# A minibinder against a fungal HMG box protein

The starting design was a 76-residue minibinder set against both the extended N-terminal segment and the helices of a fungal HMG box domain-containing protein.

Target sequence: MPPKEAKRRTQRRKKDPNAPKRGLSAYMFFANENRDIVKAENPNITFGQVGKVLGEKWKALTAEEKEPYEAKAKADKKRYESEKELYMATQVHADDEEEEK

Starting design: PSSVYVIARSKDGTWYVTQLEGDWLYIYEAESEEEAKRIAGPDYIQLDPDIFLFNPDDEDDIDEVEDLADLLRSLQ

The predicted pose of the binder on its target:
């Protein structure tokens, strides 16, 4: 139980299963690829401690070692933007809102 | 229901704690790292400001914190 009042409270958004997933950051691609490895190397580690190890490993990477993840993030942002345009186009109703492009 | 806590800092250096509990997300402002850890308790995810700067008014930043919390708690 936190000892102080929350600055802000919100209900977590329920997502339309057909809506495209937002693009992942470079760090998130790294975390996805490495979390199971970190867990396997440290079987009794908590998920918070896995997060700490991932952060330390990410910060230890050189710029060259980060480049594949940065490239994936850039590509995923473009994928998201393309899918969002298609999703918005397929949401046509009689009183449609203006589409973003 | 169990909670997942994420500690992060904003660009201006403010400490934030995000609590994910069921369908709800709570954001706390802390005066220090020690206060943030007191809010989060013994088991938390900490995002280093060198990796990610948190803006509580930016829904993309909130989504990033949620995605990380979901990714890591799936190890349970």
């Amino acid at each position: 139980m936190p000892p102080k009042e929350a600055k802000r409270r919100t209900q977590r958004r329920k997502k339309d299963p057909n809506a495209p997933k937002r693009g992942l950051s470079a760090y998130m691609f790294f975390a996805n690829e490495n979390r199971d490895i970190v867990k396997a190397e440290n079987p009794n580690i908590t998920f918070g401690q896995v997060g700490k190890v991932l952060g330390e490993k990410w910060k230890a990477l050189t710029a060259e070692e980060k480049e594949p993840y940065e490239a994936k993030a850039k590509a995923d942002k473009k994928r998201y933007e393309s899918e969002k345009e298609l999703y918005m186009a397929t949401q046509v109703h009689a009183d449609d809102e203006e589409e973003e492009k | 229901p169990s909670s997942v806590y994420v500690i992060a800092r904003s660009k201006d250096g403010t400490w934030y704690v995000t609590q994910l509990e069921g369908d709800w997300l709570y954001i706390y402002e802390a005066e220090s790292e020690e206060e943030a850890k007191r809010i989060a308790g013994p088991d938390y995810i900490q995002l280093d400001p060198d990796i990610f700067l948190f803006n509580p008014d930016d829904e993309d930043d909130i989504d990033e914190v949620e995605d990380l919390a979901d990714l890591l708690r799936s190890l349970q």

The binder's third strand paired, backbone to backbone, with the target's basic stretch from Lys7 to Arg12. Its second helix presented acidic side chains to target Arg12 and Arg22, and leucines to the target's helices, while its fourth strand and the following loop reached target Phe47 and Lys59. All structures and binding effects here, however plausible, were computed rather than measured.

## The face against the target's helices

The first variant combined I51T and L72T, and was classed as strongly reducing predicted affinity. Binder Ile51 had nestled among target Tyr27, Gly55, Trp58 and Lys59, while binder Leu72 had grazed a patch including target Phe47, Val50 and Leu54. With both replaced by the smaller, more polar threonine, no reliable complex emerged. Lost hydrophobic contact was a likely cause, though neither substitution could be singled out.

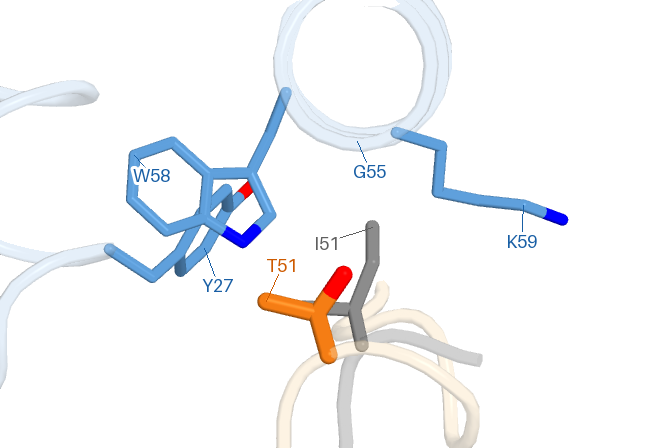
I51T beside target Tyr27, Gly55, Trp58 and Lys59, with the old side chain in gray, the new one in orange and target residues in blue. Each close-up shows one of several predicted models, with close polar atoms joined by dashes; the text goes by what most predictions agree on, which may be fewer bonds.

For D63Y with L68D, the computed verdict was severely detrimental. In the binder's second helix, Asp63 had rested against target Arg22 and Leu68 against target Met28. The variant could not be placed with confidence. It removed an acid beside an arginine and put a charge against a methionine, either of which might have been costly. The starting design stayed.

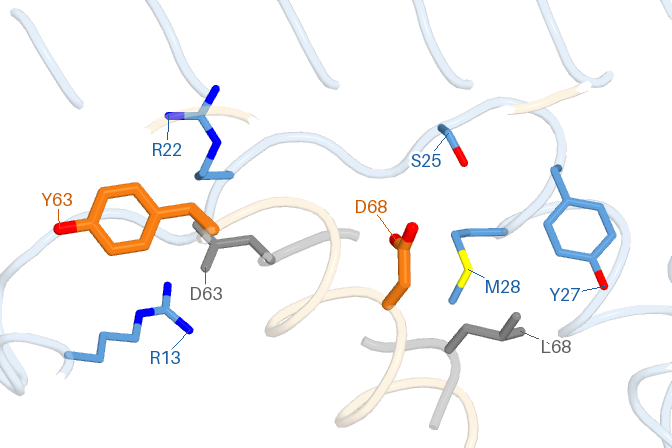
D63Y and L68D with target Arg13, Arg22, Ser25, Tyr27 and Met28.

When it came to D43S, predicted binding improved. Binder Asp43, in a loop, had hydrogen-bonded to target Thr46, whereas the serine only brushed target Phe47. The contacts did not explain the gain, although a small, neutral residue may have been easier to accommodate near that aromatic ring. This became the best design so far.

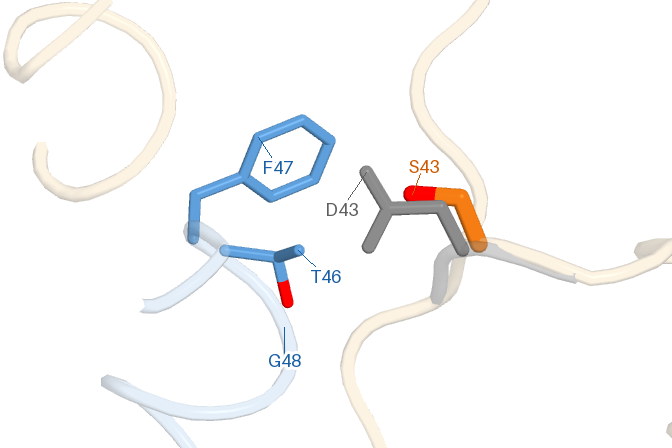
D43S with target Thr46, Phe47 and Gly48.

## The paired strand and the loop near target Trp58

Modelled in complex with the target, a variant adding I27R and Y44L appeared to be a stronger binder. In the binder's third strand, Arg27 kept the backbone hydrogen bonds to target Lys7 and Arg8 but lost the isoleucine's packing against Arg8. Binder Leu44, like the loop tyrosine it replaced, hardly reached target Gly48. Elsewhere, binder Leu47 gained contact with target Tyr27, and some contacts with target Arg8, Thr10 and Arg22 disappeared. Charge offered no obvious explanation beside so basic a segment, and neither substitution could take sole credit. Both were carried forward with D43S.

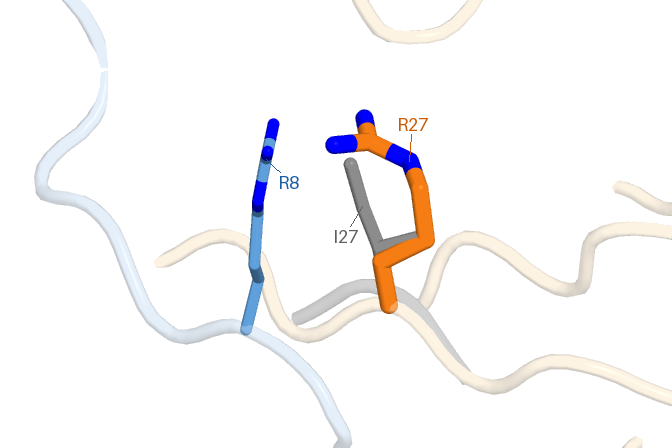
I27R with target Arg8.

The form carrying I51L and R73L was predicted to grip the target far less tightly than the best design so far. Binder Leu51 touched the same target residues as the isoleucine. Replacing binder Arg73 removed a positive charge near target Arg12 and added packing against target Phe47, while binder Asp50 lost contact with target Lys59. Little here accounted for so large a drop. Altered branching at 51 or a shifted second helix might have contributed, and the pair was dropped.

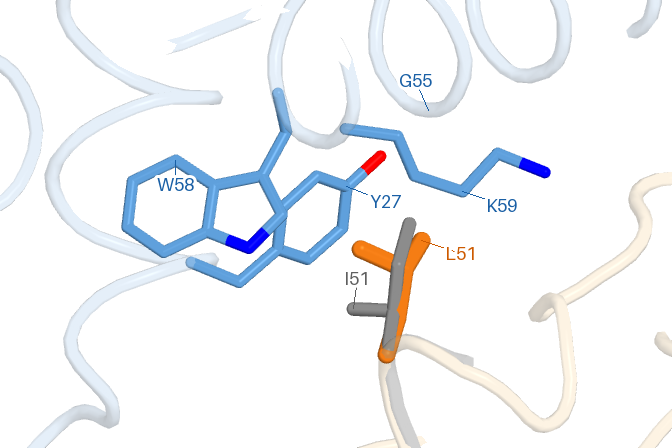
I51L with target Tyr27, Gly55, Trp58 and Lys59.

I51K alone fell into the class of large predicted affinity losses. The isoleucine's fit against target Tyr27, Gly55, Trp58 and Lys59 gave way to a complex with no dependable arrangement. A charged amine was probably ill suited to that largely nonpolar site, especially next to another lysine. Here the loss could be assigned to binder position 51 itself.

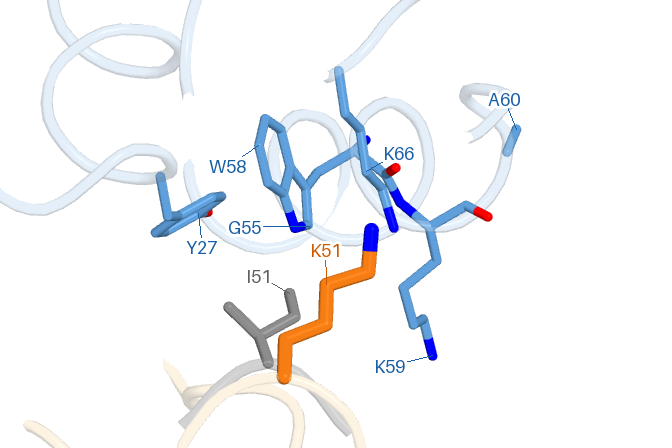
The I51K variant laid onto the earlier design's pose, with target Tyr27, Gly55, Trp58, Lys59, Ala60 and Lys66.

## Along the target's basic segment

The predicted verdict on R27M with D67S was detrimental. Binder Met27 lost the backbone hydrogen bonds to target Lys7 and Arg8, and only skimmed Arg8 and Arg9. Binder Ser67 touched target Met28 in place of the aspartate's salt bridge to target Arg22. That arginine also lost its bridge to binder Glu64, pairing with binder Asp60 and Asp63 instead. Either the frayed strand or the rearranged charges could have been responsible.

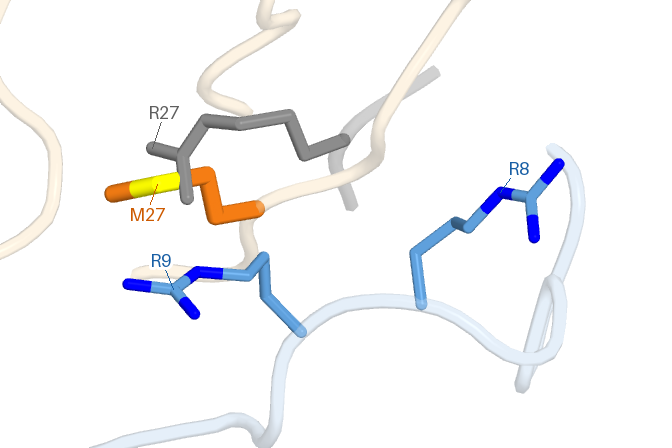
R27M with target Arg8 and Arg9.

As for E59I with E66D, modelled binding became much worse. In the second helix, binder Glu59 had lain against target Arg13 and formed a salt bridge with it, whereas isoleucine made no lasting contact. Binder Asp66 kept the glutamate's bridge to target Arg12 despite its shorter reach. Losing Arg13 was the more visible change, but a cost from the shorter acid could not be excluded.

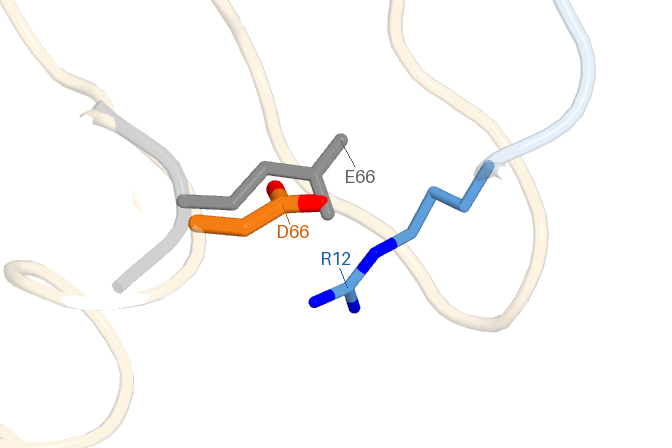
E66D with target Arg12.

The E59M variant, modelled with the target, seemed about as good a binder as the best design so far and was not adopted. Methionine gave up the salt bridge to target Arg13 but still lay against its side chain. The charge at binder position 59 therefore looked dispensable, suggesting that the preceding variant had suffered from lost packing, a beta-branched residue in the helix, or E66D.

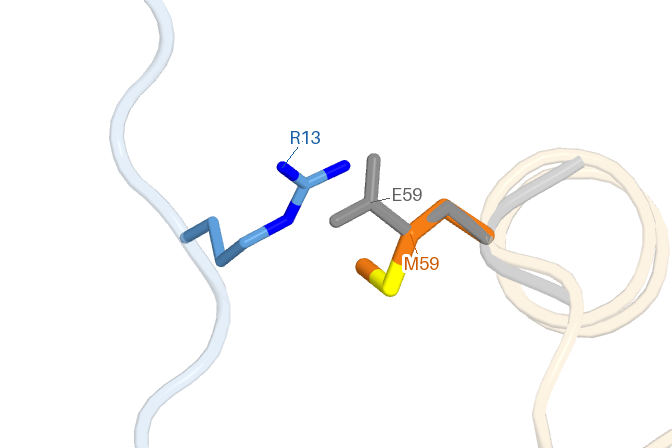
E59M with target Arg13.

With Y28F and P56W, the binder was expected to hold the target much less tightly. Binder Phe28, on the third strand, kept the tyrosine's contacts with target Glu5 and Ala6 and added Lys4. Binder Trp56 leaned on target Arg8, which the loop proline had scarcely met. Farther away, however, contacts with target Tyr27, Arg22 and Arg35 were lost. Removing the hydroxyl, or swapping a rigid proline for a bulky ring, may have changed how the binder sat.

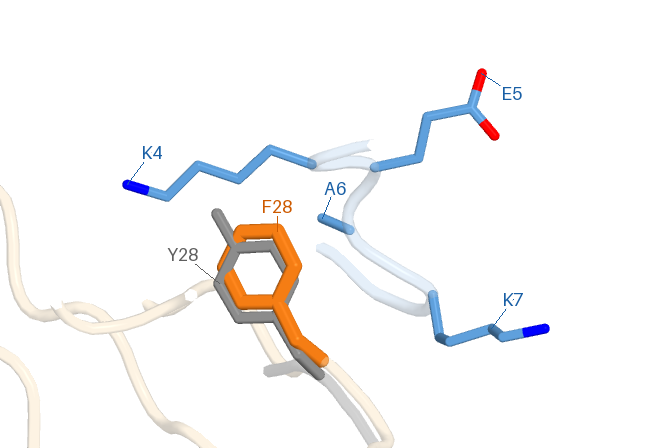
Y28F with target Lys4, Glu5, Ala6 and Lys7.

R27L was classed as affinity-reducing in the prediction. Binder Leu27 retained the backbone bond to target Arg8 and rested against Arg9, but the bond to target Lys7 was gone. As with methionine, a nonpolar replacement came with less strand pairing. This favored arginine over leucine without fully explaining why, since the original isoleucine had supported both bonds.

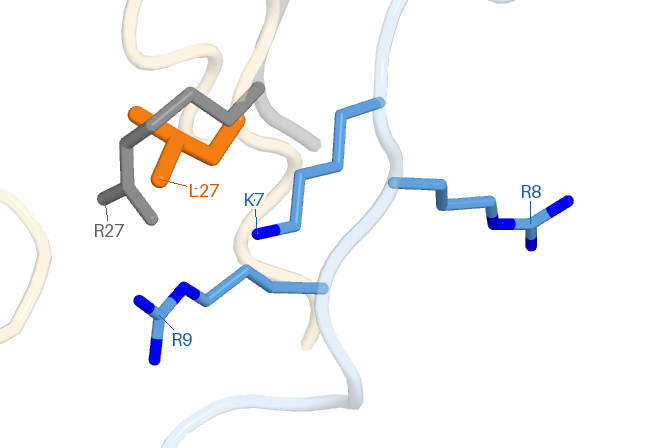
R27L with target Lys7, Arg8 and Arg9.

## The binder's strands and their flanking residues

For I39L with L47K, the computed verdict was unfavorable. In the binder's first helix, Ile39 had just reached target Pro2, and leucine settled against target Pro3. On the fourth strand, binder Leu47 had packed against target Tyr27, but lysine found no steady partner, and binder Leu68 lost that ring too. Reduced hydrophobic cover on target Tyr27 was a plausible cause, though L47K was never tried alone.

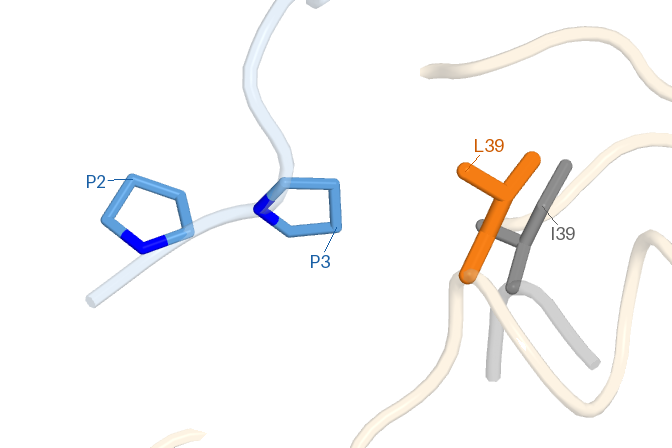
I39L with target Pro2 and Pro3.

When it came to W24F with D48G, predicted binding fell sharply. Binder Trp24 had spread across target Arg9, Thr10 and Gln11, and binder Asp48 had formed a salt bridge with target Lys59. No convincing bound structure was obtained for the variant. The smaller ring, the missing charge and a loop loosened by glycine were all possible causes.

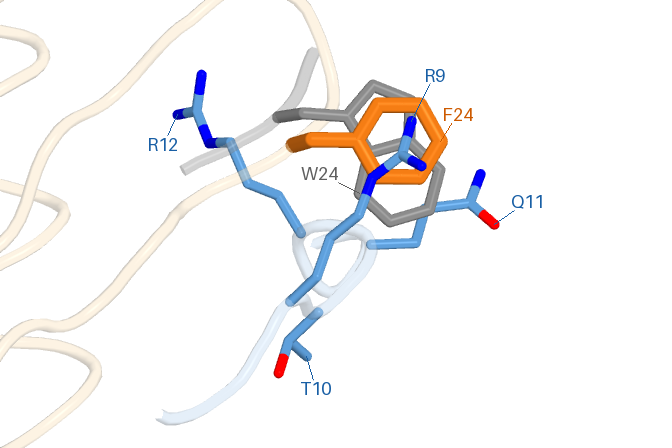
W24F with target Arg9, Thr10, Gln11 and Arg12.

In its modelled complex, the variant with D23T and I45L looked a far weaker binder. Binder Thr23 kept the backbone bond to target Arg12 and added a hydrogen bond to target Gln11. Binder Ile45 had packed against target Phe47, whereas leucine only grazed target Gly48 and Gly51. Binder Leu47 and Asp50 also lost their packing, and binder Asp70 its salt bridge. This suggested a poorly seated fourth strand, without isolating I45L.

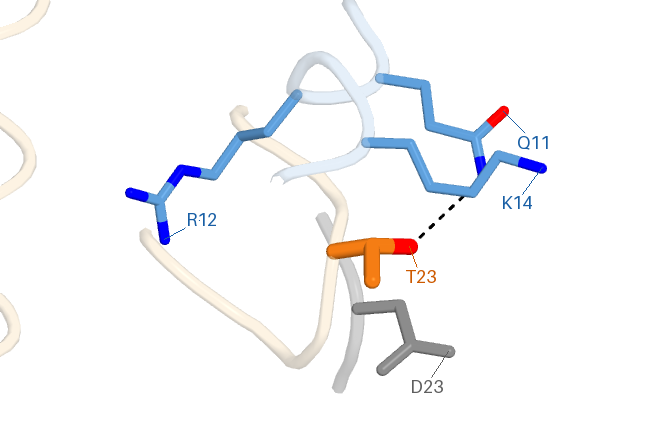
D23T with target Gln11, Arg12 and Lys14.

The D50E form was predicted to grip about as tightly as the best design so far, which it did not replace. Both acids lay against target Lys59, so this binder loop position apparently had room for an extra methylene group.

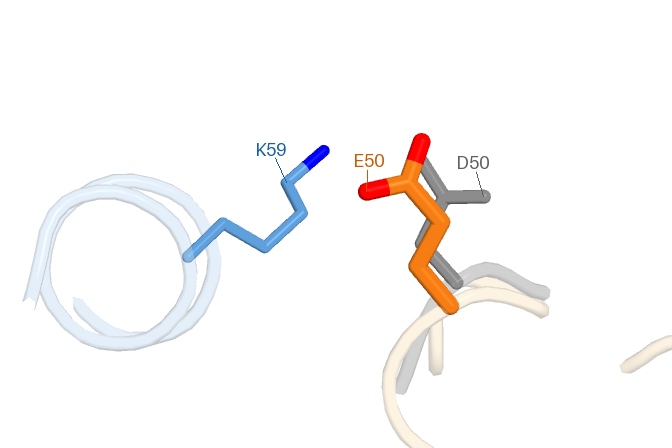
D50E with target Lys59.

D23Y was classed as roughly neutral for predicted affinity and was also left behind. Tyrosine preserved the aspartate's backbone bond to target Arg12, an interaction that needs no particular side chain. This tolerance at binder position 23 made I45L the likelier cause of the earlier loss, although an effect specific to threonine remained possible.

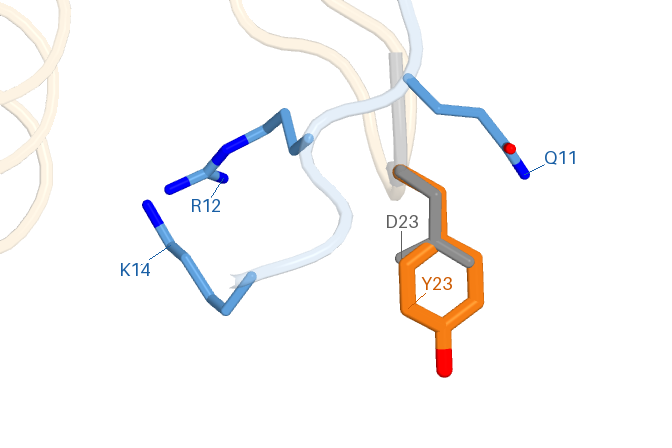
D23Y with target Gln11, Arg12 and Lys14.

## The second helix near target Phe47

The computed verdict on L72M was strongly detrimental. Binder Leu72 had sat against target Arg35 and Phe47. Methionine kept Phe47 but exchanged Arg35 for target Val50 and Leu54. Along the same helix, binder Glu64 lost contact with target Met28, and binder Leu68 with target Tyr27. The longer, unbranched side chain may have shifted the helix, so hydrophobicity alone seemed insufficient here.

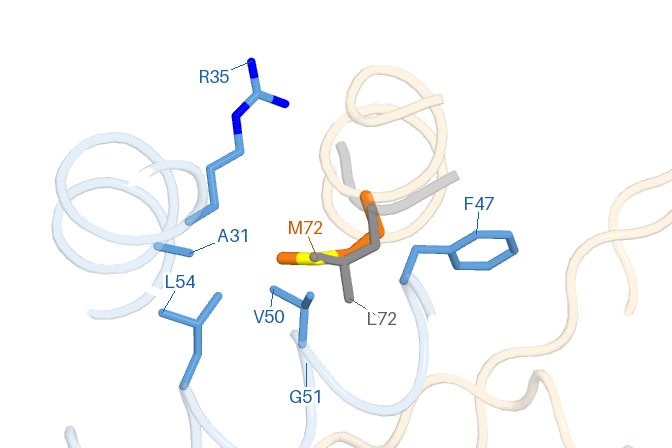
L72M with target Ala31, Arg35, Phe47, Val50, Gly51 and Leu54.

## The interface as a whole

The best design overall carried I27R, D43S and Y44L. It was predicted to bind far better than the starting design, with a confidently modelled interface.

Final design: PSSVYVIARSKDGTWYVTQLEGDWLYRYEAESEEEAKRIAGPSLIQLDPDIFLFNPDDEDDIDEVEDLADLLRSLQ

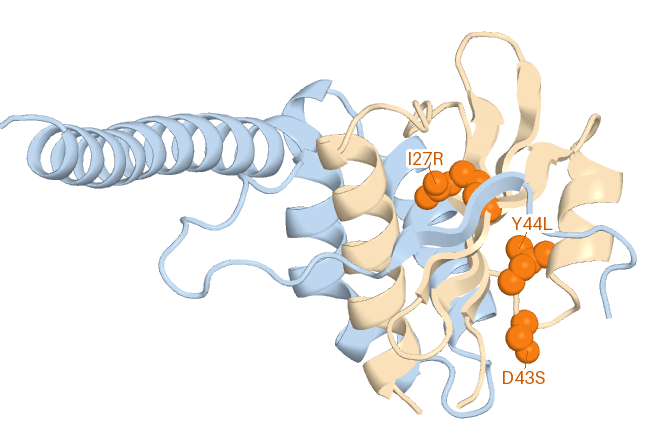
The whole final complex, with the target in pale blue, the binder in pale orange and side chains that differ from the start as orange spheres.

Against the target's helices, the predictions favored nonpolar side chains of particular shapes. Single substitutions supported binder Ile51 beside target Tyr27 and Trp58, and binder Leu72 beside target Arg35 and Phe47. Paired substitutions suggested, less firmly, keeping binder Ile45 on target Phe47, and binder Leu47 and Leu68 on target Tyr27.

Along the basic segment, they favored an intact backbone pairing across binder positions 23 to 27, with Arg27 and possibly the broad ring of Trp24. The best design also kept acids facing target Arg12, Arg22 and Lys59. Away from the paired strand, serine was preferred to aspartate at binder position 43. The binder tolerated tyrosine at 23, glutamate at 50 and methionine at 59.

The predictions argued against putting charged or polar side chains on the hydrophobic patches, shortening the strand pairing, or assuming that similar hydrophobic residues were interchangeable.